# Reading an Antibody Interface with an ATP-Binding Protein

A loop aspartate stands out on the target, an ATP-binding protein, because tyrosines of the starting antibody Fv converge on it to form hydrogen bonds. All structures and binding effects described here are computed predictions, and none is an experimental measurement.

Target sequence: MEHTPAVVRDGRETRERTAPDPPPPLVLNYPAGDVVVISGLPGSGKSTLIRRAVPDGVGRIDSQTVRDRWDAGVAGRLLPYAAYRPLVRVAHYLGLLRALRTGRSLVVHDCGVLPWVRGWIAWSVRRGGRGMHLVVLDVPPGTALDGQAARGRTVSRYAFARHRRAVGRLLAAAADGRTRFPVTVLDRGAADRVRAVRFE

Starting design: VH: QVQLVQSGAEVKKPGSSVKVSCKASGYTFTKFALSWVRQAPGQGLEYLGYIQPNIDYTNYNDKFKGRVTITADKSTSTAYMELSSLRSEDTAVYYCARNNLLTIRNPFAVWGQGTMVTVSS VL: DVVMTQSPLSLPVTLGQPASISCRSSQSLEYSPGLNALYWFQQRPGQSPRRLIYKASKRDSGVPDRFSGSGSGTDFTLKISRVEAEDVGVYYCMQSYQSPLTFGQGTKLEIK

That aspartate is Asp187. Antibody residues are marked VH or VL, and unmarked residues belong to the target. Numbering runs sequentially along each chain.

## Round 1

Problem: What happens when VH L101Q and VH T103Y are made together in CDR-H3?

Solution: The variant underperforms the start in silico. Originally, VH Leu101 rests against Ala174, Ala175 and Val185, while VH Thr103 touches Val185 and hydrogen-bonds to Asp138. The variant cannot be placed reliably. A polar amide may suit this nonpolar patch poorly, or the tyrosine may be too bulky.

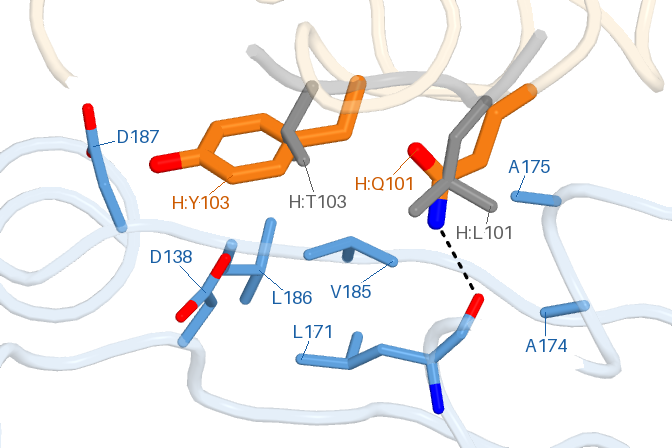
VH L101Q and VH T103Y near Asp138, Ala174, Ala175 and Val185, with old side chains gray, new ones orange and target residues blue. The close-ups each come from a single predicted structure, whose polar contacts are dashed; only those that persist from model to model count as bonds in the text.

## Round 2

Problem: How do VL Y31Q and VL S32R, in CDR-L1, affect the starting design?

Solution: Predicted affinity decreases. VL Tyr31 had lain against Pro141, and both original residues had hydrogen-bonded with Arg164. No dependable binding geometry emerges afterward. Losing the ring could be responsible, as could adding positive charge near Arg164 and Arg165.

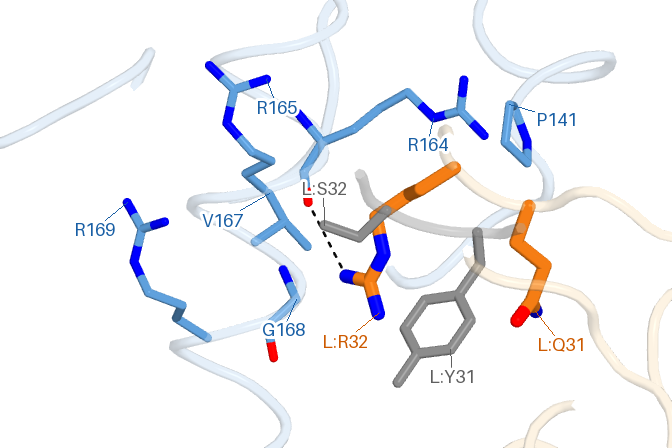
VL Y31Q and VL S32R beside Pro141, Arg164 and Arg165.

## Round 3

Problem: What follows from VH L101G alone?

Solution: The change is computed to be unfavorable, so the start remains the best design so far. Glycine has no side chain to cover Ala174, Ala175 and Val185, and the antibody's placement becomes uncertain. This suggests that nonpolar bulk matters here.

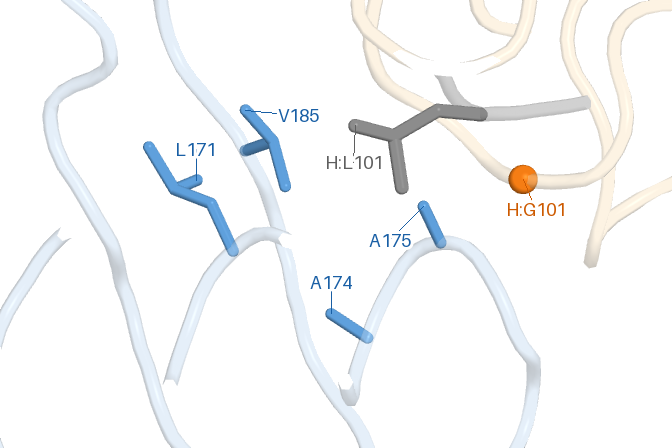
VH L101G with Leu171, Ala174, Ala175 and Val185.

## Round 4

Problem: How does VH L101I fare alongside VL A37Y in CDR-L1?

Solution: The pair outperforms the start in silico by a wide margin and is carried forward. VH Ile101 covers the same patch as leucine did, and VL Tyr37 grazes Leu171, whereas alanine had no lasting contact. VL Tyr31 gains packing against Arg164 and Gly168, while VL Ser32 and VL Pro33 let go of Arg164. Isoleucine may fit more snugly, or the new tyrosine may reposition CDR-L1, but neither change is tested alone.

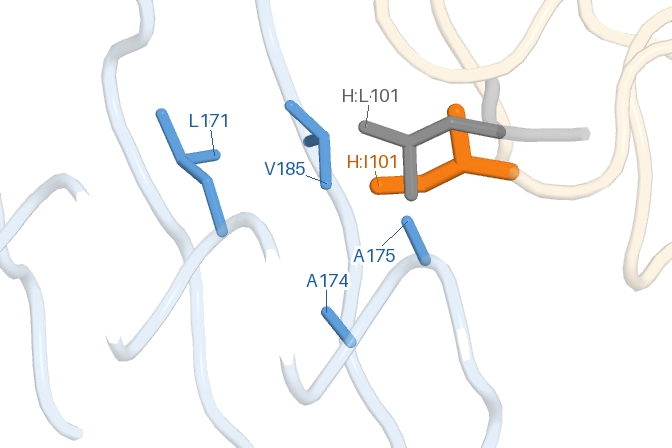
VH L101I with Leu171, Ala174, Ala175 and Val185.

## Round 5

Problem: What does VH L102N do in CDR-H3?

Solution: Predicted affinity increases, making this the best design so far. Leucine only skims Val183, Thr184 and Val185. Asparagine sits against Thr184 and hydrogen-bonds to the backbone of Val183 and Val185, while VH Asn59 gains a hydrogen bond to Asp187. An amide plausibly suits this strand because its backbone offers polar partners even where its side chains are greasy.

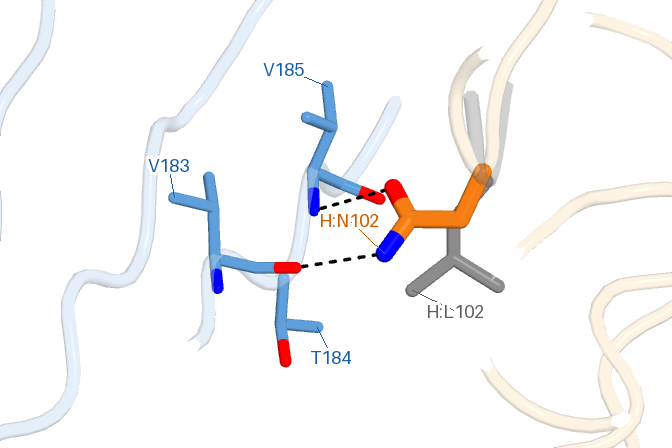
VH L102N alongside Val183, Thr184 and Val185.

## Round 6

Problem: How do VH Y50R and VH Q52L, in CDR-H2, compare with the best design so far?

Solution: Together they are predicted to destabilize the complex and are dropped. VH Arg50 replaces tyrosine's hydrogen bond to Asp187 with a salt bridge, but VH Leu52 cannot reproduce glutamine's bond to the Val185 backbone. VH Asn59 also loses Asp187, VH Ile101 loses Val185, and VH Asn102 loses Val183. These losses seem to outweigh the salt bridge and extra packing by VL Tyr31 and VL Tyr97.

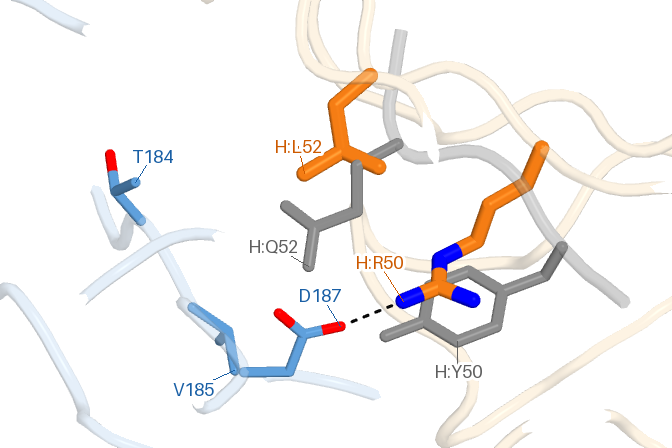
VH Y50R and VH Q52L near Thr184, Val185 and Asp187.

## Round 7

Problem: What is the effect of VH F32H in CDR-H1?

Solution: Predicted affinity is essentially unchanged, and phenylalanine stays. Neither ring keeps steady contact with the target, which may explain the tolerance. A hydrogen bond appears between VH Asn106 and Asp176 without evident benefit.

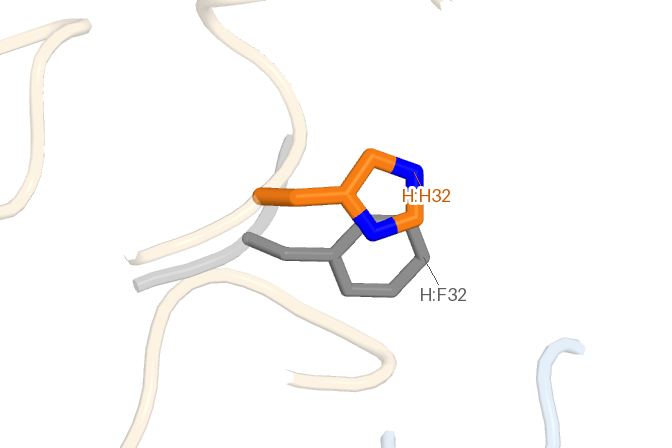
VH F32H, with no target residue close enough to be drawn.

## Round 8

Problem: What comes of adding acids through VL P33E in CDR-L1 and VL K55E in CDR-L2?

Solution: The variant roughly ties with the best design so far in silico and is not kept. VL Glu33 gives up proline's contact with Arg165, and VL Glu55, like the lysine before it, only brushes the helix around Ala172. VL Tyr54 gains a hydrogen bond to Asp176, while VH Asn59 loses Asp187 and VL Ser32 loses Arg165. Gains and losses may cancel.

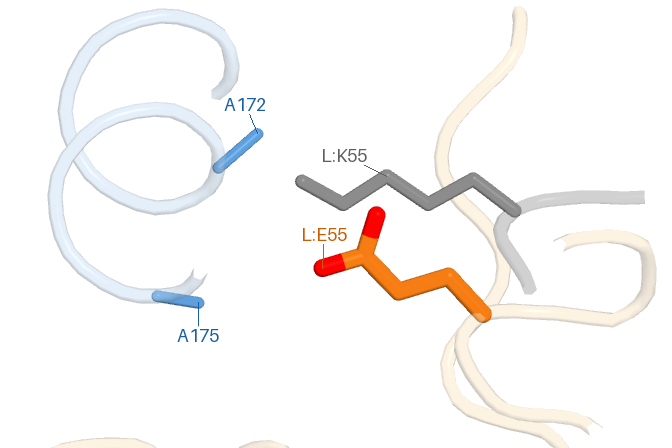
VL K55E near Ala172 and Ala175.

## Round 9

Problem: How does the complex respond to VH I55Y in CDR-H2?

Solution: This variant is inferior by the score, so isoleucine remains. It lightly touches Leu26, Leu28 and Leu186, whereas tyrosine presses against Leu28 and Thr184. However, hydrogen bonds vanish from VH Gln52 to Val185, VH Asn59 to Asp187 and VH Asn102 to Val183. The larger ring probably wins its packing at its neighbors' expense.

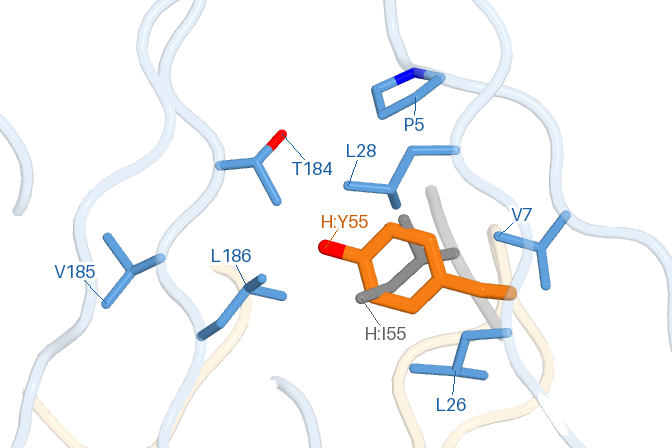
VH I55Y among Leu26, Leu28, Thr184 and Leu186.

## Round 10

Problem: What does VL Y31V do?

Solution: Predicted affinity decreases sharply, and the change is discarded. VL Tyr31 by now nestles among Pro141, Arg164, Val167 and Gly168, its backbone hydrogen-bonded to Arg164. With valine, no trustworthy arrangement is found. A short, branched side chain presumably cannot span this pocket.

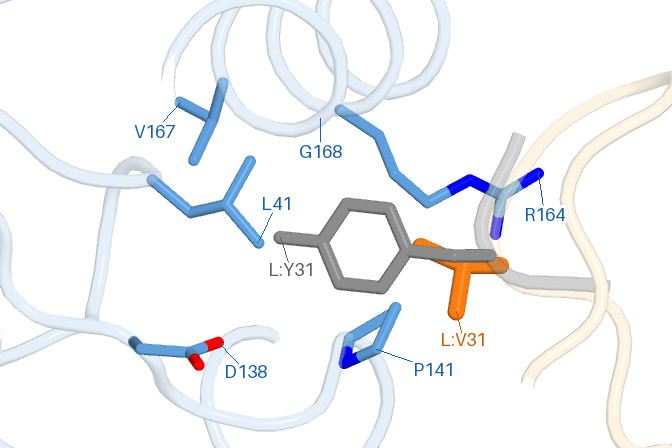
VL Y31V with Pro141, Arg164, Val167 and Gly168.

## Round 11

Problem: How does VH R105L, in CDR-H3, perform with VL Y31W?

Solution: The combination underperforms in silico and is set aside. VH Leu105 trades arginine's salt bridge to Asp138 for nonpolar contact with Leu171, Ala175 and Val185. VL Trp31 keeps tyrosine's contacts, reaches Leu41 and Leu171, and hydrogen-bonds to Asp138.

The antibody also shifts, bringing VL Lys55 near the like-charged Arg178 and separating VH Asn59 from Asp187 and VL Ser32 from Arg165. Poorer charge pairing may outweigh the added packing, though the two changes cannot be judged separately.

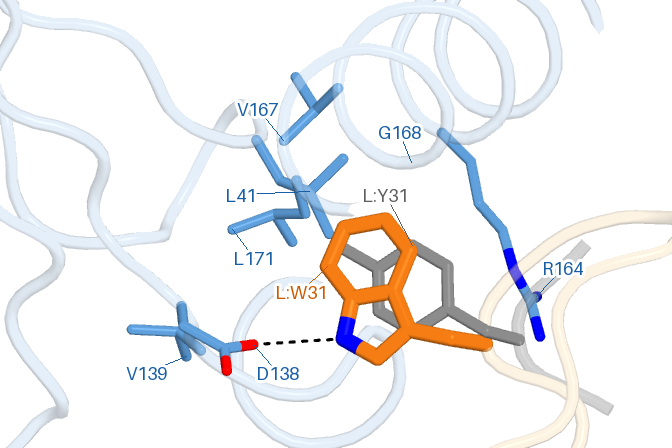
VL Y31W among Leu41, Asp138, Arg164 and Leu171.

## Round 12

Problem: What results from VH R105T on its own?

Solution: It is computed to be strongly unfavorable, and arginine is retained. VH Arg105 lies against Asp138 and forms a salt bridge with it, while the threonine variant has no reliable placement. Being short and neutral, threonine likely supplies neither the reach nor the charge.

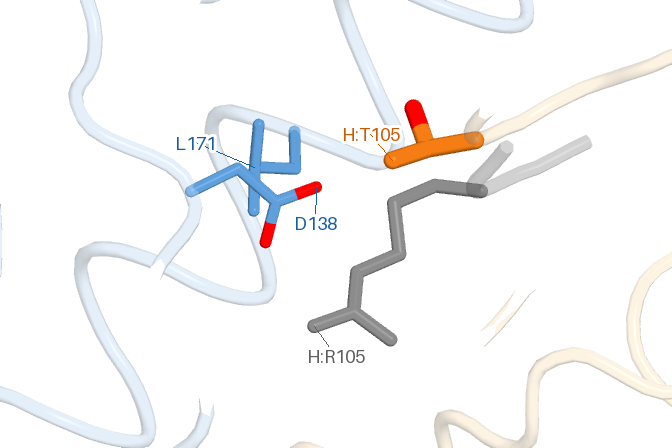
VH R105T near Asp138 and Leu171.

## Round 13

Problem: Where does VL Y31P rank against the best design so far?

Solution: It is far inferior by the score and is not adopted. Its modelled position is too uncertain to assign contacts. Proline lacks both the aromatic ring that lies between Pro141 and the helix and a backbone NH to donate a hydrogen bond, and it may distort the loop. Since valine also fares badly, the missing ring is the simplest shared explanation.

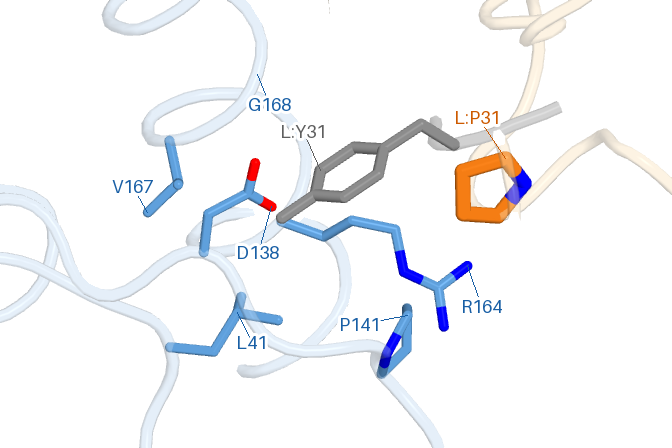
VL Y31P with Pro141, Arg164, Val167 and Gly168.

## Round 14

Problem: What happens with VH T58A in CDR-H2 and VH T103S in CDR-H3?

Solution: The pair is predicted to stabilize the complex and is kept. Like the threonines they replace, VH Ala58 grazes Arg193 and VH Ser103 rests on Val185. VL Tyr97 gains contact with Pro141, but VH Asn102 loses its hydrogen bonds to the strand backbone. The contacts do not clearly explain the improvement.

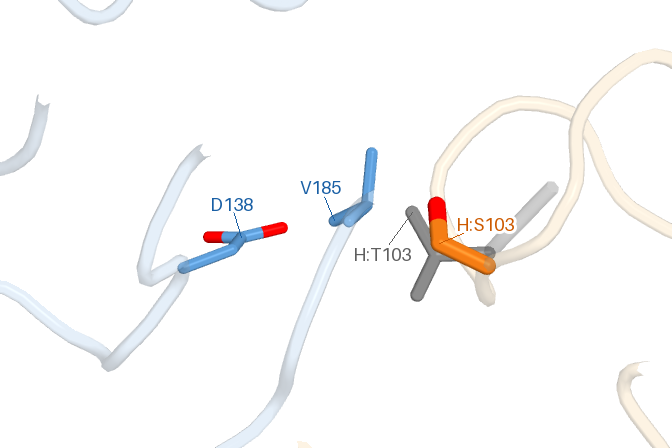
VH T103S beside Asp138 and Val185.

## The resulting design

The overall best design carries VH T58A, VH L101I, VH L102N, VH T103S and VL A37Y. It far outperforms the start in silico, and its interface is modelled with confidence.

Final sequence: VH: QVQLVQSGAEVKKPGSSVKVSCKASGYTFTKFALSWVRQAPGQGLEYLGYIQPNIDYANYNDKFKGRVTITADKSTSTAYMELSSLRSEDTAVYYCARNNINSIRNPFAVWGQGTMVTVSS VL: DVVMTQSPLSLPVTLGQPASISCRSSQSLEYSPGLNYLYWFQQRPGQSPRRLIYKASKRDSGVPDRFSGSGSGTDFTLKISRVEAEDVGVYYCMQSYQSPLTFGQGTKLEIK

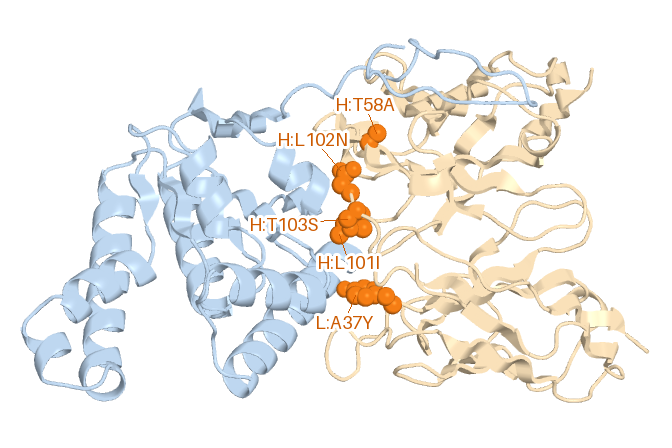
The whole final complex, with the target pale blue, the antibody pale orange and side chains that differ from the start as orange spheres.

## What this target wants

The predictions most clearly favor an aromatic ring at VL 31, where tyrosine fits among Pro141, Arg164, Val167 and Gly168, and a long, positive side chain at VH 105 to pair with Asp138. They also favor a branched nonpolar residue at VH 101, covering Ala174, Ala175 and Val185.

Around Asp187, the favored design keeps hydrogen bonds from VH Tyr50, VH Tyr57 and VH Asn59, with VH Gln52 engaging the Val185 backbone. Asparagine is preferred to leucine at VH 102, although its hydrogen bonds do not persist. VH Ile101 with VL Tyr37, and VH Ala58 with VH Ser103, are supported only as pairs.

The predictions disfavor valine or proline at VL 31, threonine at VH 105, glycine at VH 101 and tyrosine at VH 55. They also caution against gaining packing or a salt bridge at the cost of neighboring hydrogen bonds.